Interviewer: How does a binder cover exposed hydrophobic side chains while satisfying the charges around them? That is the problem at this site on riboflavin kinase from Thermoprotei.

The target sequence is: MMLRVEATVVSGIGDGRKYVSLPVYTDILSRILGSKPYYGTLNVVLSSLSVDELMSICTPGIVNDIVLGDVSYGGFYYWYSKILERRNGISEDVIVVRPFRSKNPKNVVEVISDKCLREYLGLVDGDVITIEFKC

The starting 66-residue minibinder is: MKALEKFEKLLAEKVDDKKKYYNLLQWMIAASDEQDIEVAIEFFKEYLGDDADEAIAIMYEYLKEQ

Computed backbone of the complex, before any changes:
């Protein structure tokens, strides 16, 4: 089943680069994505639903908390997804994530790609994109 | 003294938070390509401030030992 949701690009606080670049996360995300991730995330606001509503409609994958040397690294929910680029007719395969310990608002998710999506798709804050979730 | 040991000593002296300690150690040990080195330098500066230049020098020593 596929679910299409409009989402608005917003600025994050820069934490995505920090977390994606940590080897504990890079290794896992590389396996999920199938390639080395770009060190950063694209923050988007889902226009029509919260993350809790998204999870009830579209079952996420789960990466549980990871413990290394007495330190706990938080897990996350994830969805295989596509960004649909209408201007070019090209879809871009991505992973949408919601960390268990996220401090973002209830309708914000982070998008991970092997490309810098802002540069690759010419996105700026306020732009609206369509995300197709694979359920 | 090997670079890894120097780095661990620097962290033990300057970092009192275990998570910060392990994050910094991971970035140093895993640095291999230009992107990895760039991100390590960025976060050494963020977390170590005035001590970041010492951490960077040790990372380059570590890279030479590999």
């Amino acid at each position: 089943m596929m679910l299409r949701v409009e989402a608005t690009v917003v600025s994050g606080i820069g934490d995505g680069r920090k977390y994606v670049s940590l080897p504990v996360y890079t290794d896992i995300l590389s396996r999920i994505l199938g390639s080395k991730p770009y060190y950063g995330t694209l923050n988007v606001v889902l226009s029509s639903l919260s993350v809790d509503e998204l999870m009830s409609i579209c079952t996420p994958g789960i990466v549980n908390d990871i413990v290394l040397g007495d330190v706990s690294y938080g897990g996350f929910y994830y969805w295989y997804s596509k960004i649909l680029e209408r201007r070019n007719g090209i879809s871009e395969d991505v992973i949408v994530v919601r960390p268990f310990r996220s401090k973002n608002p209830k309708n914000v998710v982070e998008v991970i790609s092997d490309k810098c999506l802002r540069e690759y798709l010419g996105l700026v804050d306020g732009d609206v994109i369509t995300i197709e979730f694979k359920c | 003294m090997k670079a890894l040991e120097k780095f661990e000593k620097l962290l033990a002296e300057k970092v009192d938070d275990k998570k910060k300690y392990y994050n910094l150690l991971q970035w140093m040990i895993a640095a291999s390509d230009e992107q990895d080195i760039e991100v390590a330098i960025e976060f050494f500066k963020e977390y170590l401030g005035d001590d970041a230049d010492e951490a960077i020098a040790i990372m380059y020593e570590y890279l030479k030992e590999q």

Designer: Its second and third helices face leucine, proline, valine and tyrosine side chains bordered mostly by positive charge. Nothing here comes from an assay: all structures and effects on binding are a model's predictions. Each design is compared with the parent, meaning the best design so far.

Interviewer: What does Q to F at position 35 do?

Designer: It underperforms badly in silico. Q35, on the third helix, rests against target Y39, but with phenylalanine the binder cannot be placed reliably, so the cause is unclear.

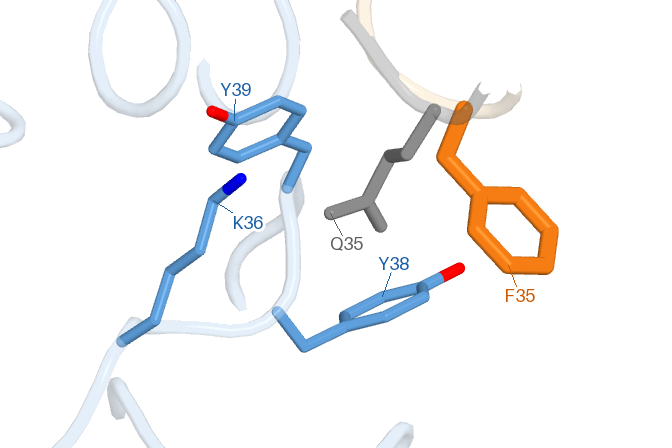
Q to F at position 35, overlaid on the parent's pose, with the old side chain gray, the new one orange and target K36, Y38 and Y39 blue. In every panel, a dashed line is a polar contact in that particular model; the text goes by what most predictions agree on, which may be fewer bonds.

Interviewer: And Y to F at position 22?

Designer: The predicted effect is strongly positive, and this becomes the parent. Either ring reaches from the second helix to target V71, so shedding the hydroxyl may suit a nonpolar neighbor. Binder W27 and Q35 also gain hydrogen bonds to the target backbone.

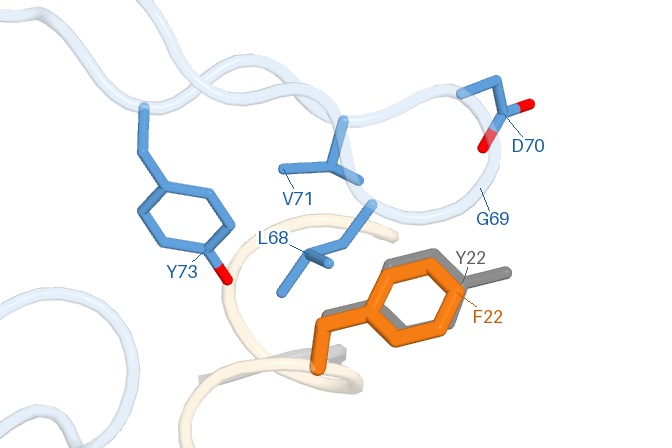
Y to F at position 22, near target L68, V71 and Y73.

Interviewer: How about W to N at position 27?

Designer: That design underperforms by a wide margin in silico. W27, on the second helix, lies against target K18 and L22 and hydrogen-bonds to S21. Asparagine only grazes that target helix, probably leaving nonpolar surface uncovered.

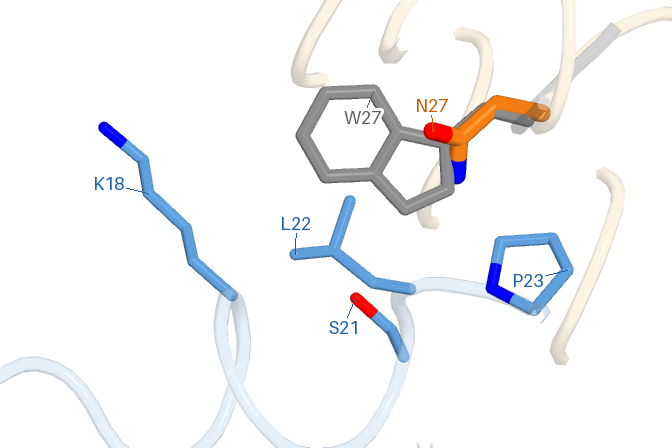
W to N at position 27, with target K18, S21, L22 and P23.

Interviewer: What happens with K to Q at position 19?

Designer: It outperforms the parent in silico and is carried forward. K19, on the second helix, touches target V71 and Y73 and hydrogen-bonds to the S72 backbone, but sits near target R101. Glutamine keeps the V71 contact, hydrogen-bonds to Y73 instead, and plausibly relieves repulsion between positive charges.

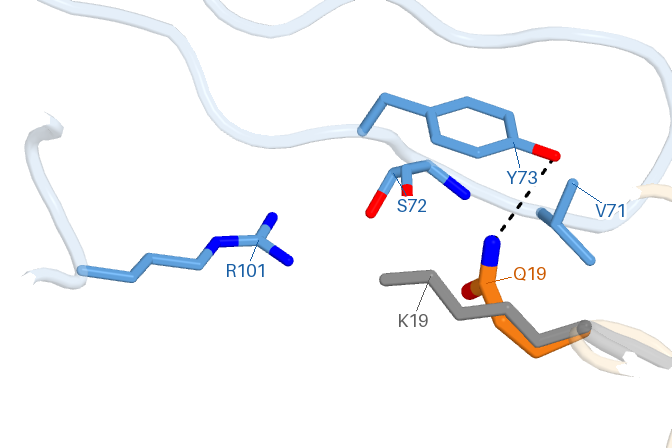
K to Q at position 19, among target V71, S72, Y73 and R101.

Interviewer: And F to D at position 43?

Designer: The predicted effect is strongly negative. F43, on the third helix, lies along target R17 and K18, while aspartate touches only K18. Those charged residues have long hydrocarbon stems, which may suit a ring better than a short acid.

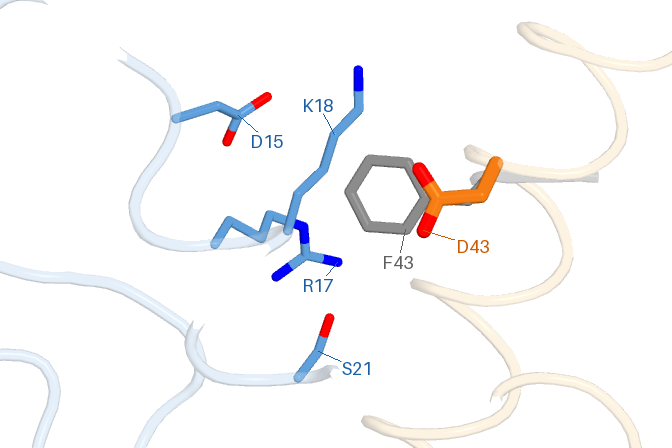
F to D at position 43, near target D15, R17, K18 and S21.

Interviewer: What about W to L at position 27?

Designer: The predicted effect is positive, giving a new parent. Leucine trades tryptophan's contacts with target K18, S21 and L22 for one with P23. Binder F22 now reaches target Y73, binder F43 reaches target L22, and binder Q19 shifts its hydrogen bond to the target S72 backbone. Better nonpolar fit may outweigh the hydrogen bonds lost here and at binder Q26.

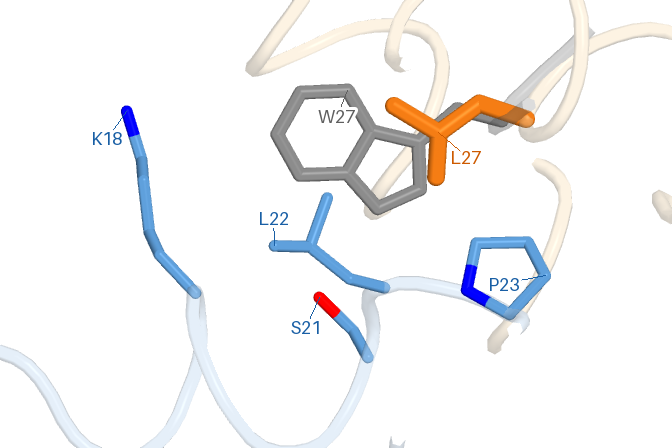
W to L at position 27, with target K18, S21, L22 and P23.

Interviewer: How does D to A at position 33 fare?

Designer: In silico, it underperforms. D33, in the loop between the two contacting helices, forms a salt bridge with target K36. Alanine has no charge and makes no lasting contact.

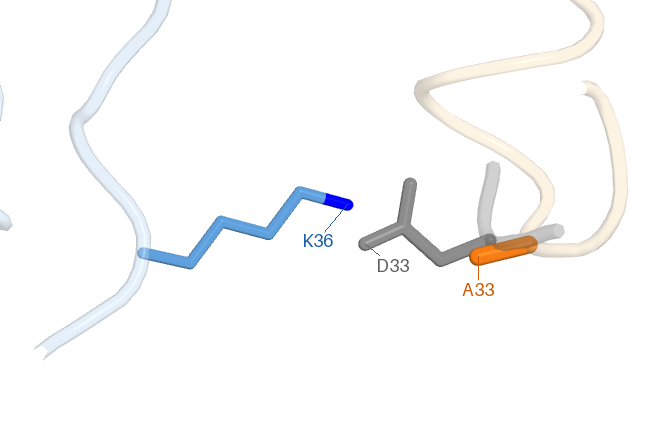
D to A at position 33, beside target K36.

Interviewer: And Q to E at position 19?

Designer: This mutation has a negative predicted effect. Glutamate still touches target V71 but loses the hydrogen bond to the S72 backbone, perhaps because it lacks glutamine's donor group. A neutral amide seems to suit this spot better than either charge.

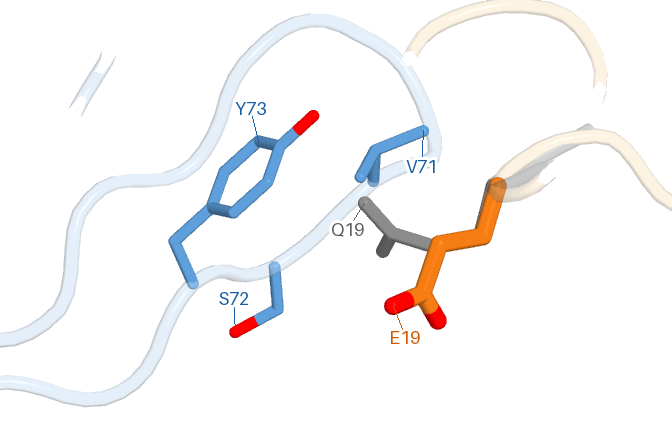
Q to E at position 19, near target V71, S72 and Y73.

Interviewer: What does D to Q at position 33 do?

Designer: It underperforms the parent in silico. The salt bridge to target K36 becomes a hydrogen bond, which suggests that polarity alone cannot replace the charge.

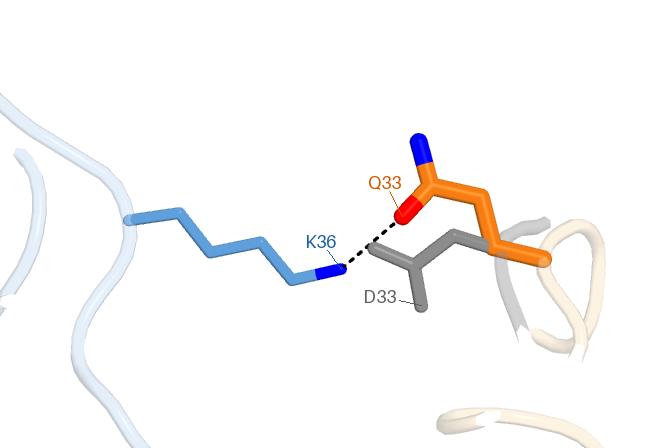
D to Q at position 33, beside target K36.

Interviewer: How about E to Q at position 42?

Designer: The predicted effect is large and negative. E42, on the third helix, forms a salt bridge with target R17, whereas glutamine offers only a hydrogen bond. The two are nearly the same shape, so charge is the likely difference.

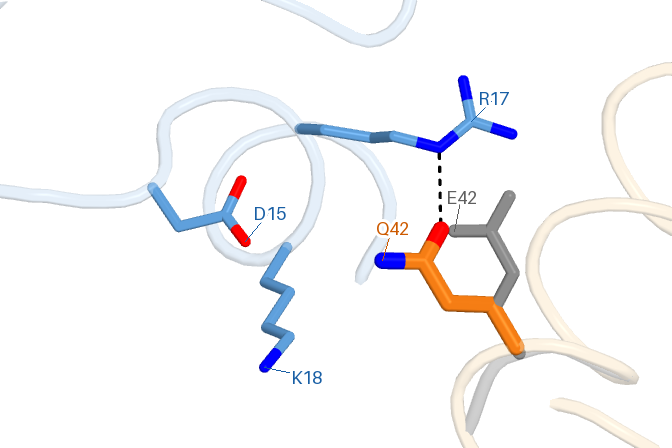
E to Q at position 42, with target D15, R17 and K18.

Interviewer: And D to V at position 36?

Designer: It underperforms severely in silico. D36, early in the third helix, pairs with the charge of target K36 and hydrogen-bonds to target Y39. Valine can do neither, which may be why no dependable bound arrangement emerges.

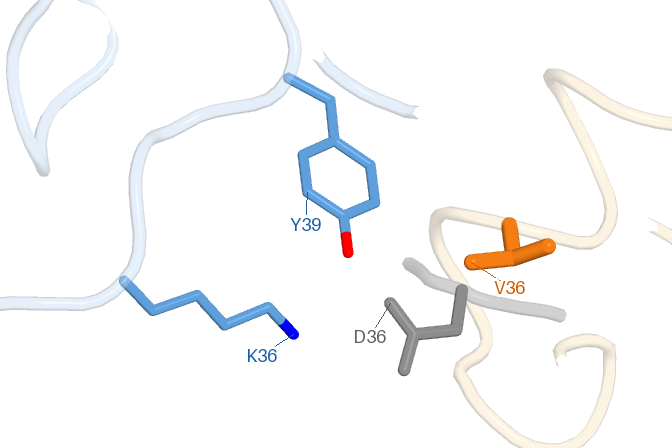
D to V at position 36, near target K36 and Y39.

Interviewer: What happens with V to D at position 39?

Designer: Its predicted effect is sharply negative. V39, on the third helix, nestles against target S21 and Y39. With aspartate the binder's placement is uncertain, though stripping water from a charge in that spot would presumably be costly.

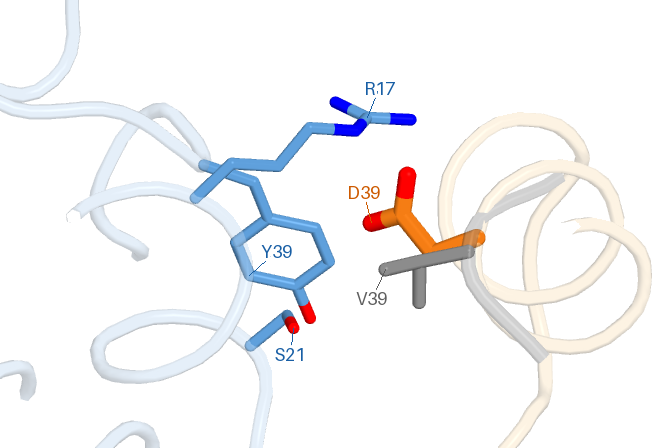
V to D at position 39, overlaid on the parent's pose, with target R17, S21 and Y39.

Interviewer: What about E to R at position 42?

Designer: In silico, the design underperforms heavily. Arginine removes the acid that pairs with target R17, and no trustworthy complex is predicted. Repulsion is plausible, though the glutamine design suggests that losing the negative charge is already costly.

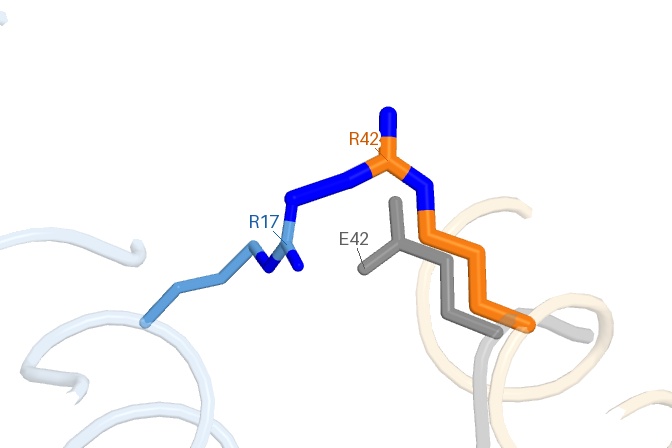
E to R at position 42, beside target R17.

Interviewer: And F to W at position 22?

Designer: The predicted effect is negative. F22 contacts target L68, V71 and Y73, and tryptophan exchanges Y73 for G69. Taken with the tyrosine result, this suggests that a plain phenyl ring fits best.

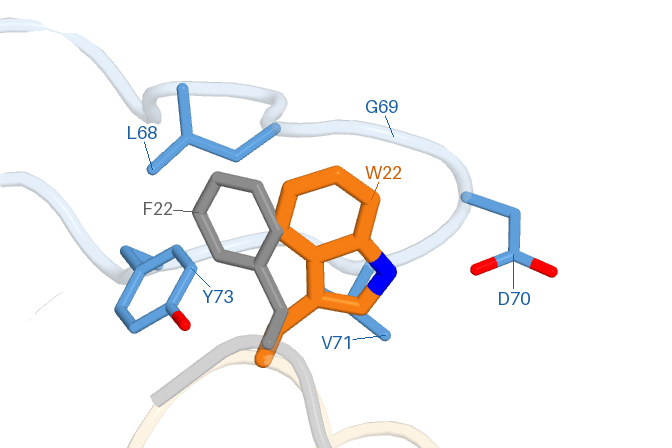
F to W at position 22, near target L68, G69, V71 and Y73.

Interviewer: How does L to F at position 27 fare?

Designer: It greatly underperforms in silico. Leucine touches target P23, and phenylalanine adds S21 and L22, while binder Q26 regains hydrogen bonds. Binder F43 loses target L22, so the rings may compete for room, but the contacts do not readily explain so large a drop.

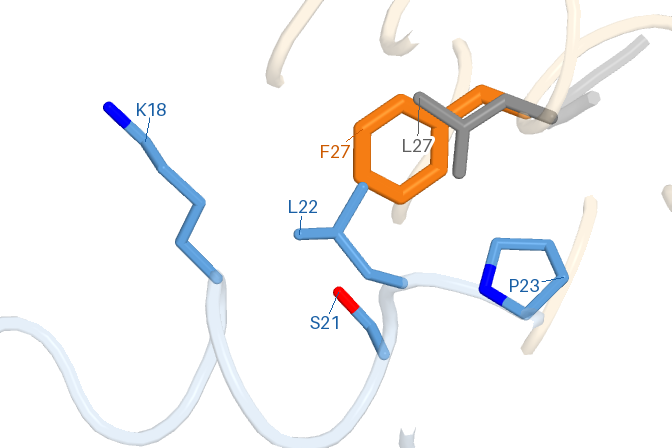
L to F at position 27, with target K18, S21, L22 and P23.

Interviewer: What about F to Y at position 43?

Designer: The mutation has a strongly negative predicted effect. Tyrosine keeps the contacts with target K18 and L22 and adds a hydrogen bond to the K18 backbone, so the contacts leave this unexplained. Burying the hydroxyl might cost more than that bond returns.

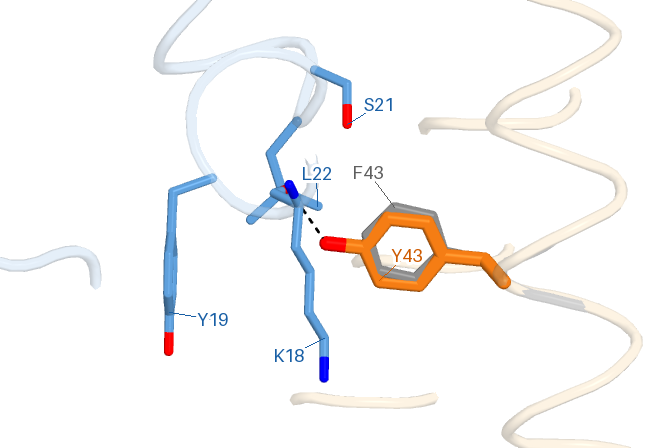
F to Y at position 43, near target K18, Y19, S21 and L22.

Interviewer: Which design is best overall?

Designer: The one combining Y to F at position 22, K to Q at position 19 and W to L at position 27. It far outperforms the start in silico, and its interface is predicted with confidence.

Its sequence is: MKALEKFEKLLAEKVDDKQKYFNLLQLMIAASDEQDIEVAIEFFKEYLGDDADEAIAIMYEYLKEQ

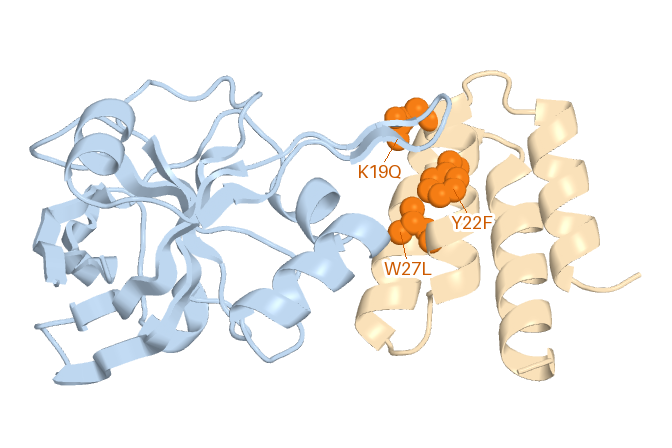
The final complex, with the target pale blue, the binder pale orange and the side chains that differ from the start as orange spheres.

Interviewer: So what does this target want from a binder?

Designer: The predictions favor a nonpolar center of carefully sized side chains: binder F22 against target L68, V71 and Y73, binder L27 on target P23, binder V39 against target S21 and Y39, and binder F43 on target K18 and L22. Around it they favor acids, with binder D33 and D36 facing target K36 and binder E42 facing target R17, and neutral glutamine at binder positions 19 and 35.

They disfavor neutralizing or reversing those acids, putting short polar residues in the center, or placing either charge at position 19. They also argue against ring hydroxyls at positions 22 and 43, a larger ring at 22, and aromatics at 27 or 35. At this site, extra contacts do not reliably mean better predicted binding.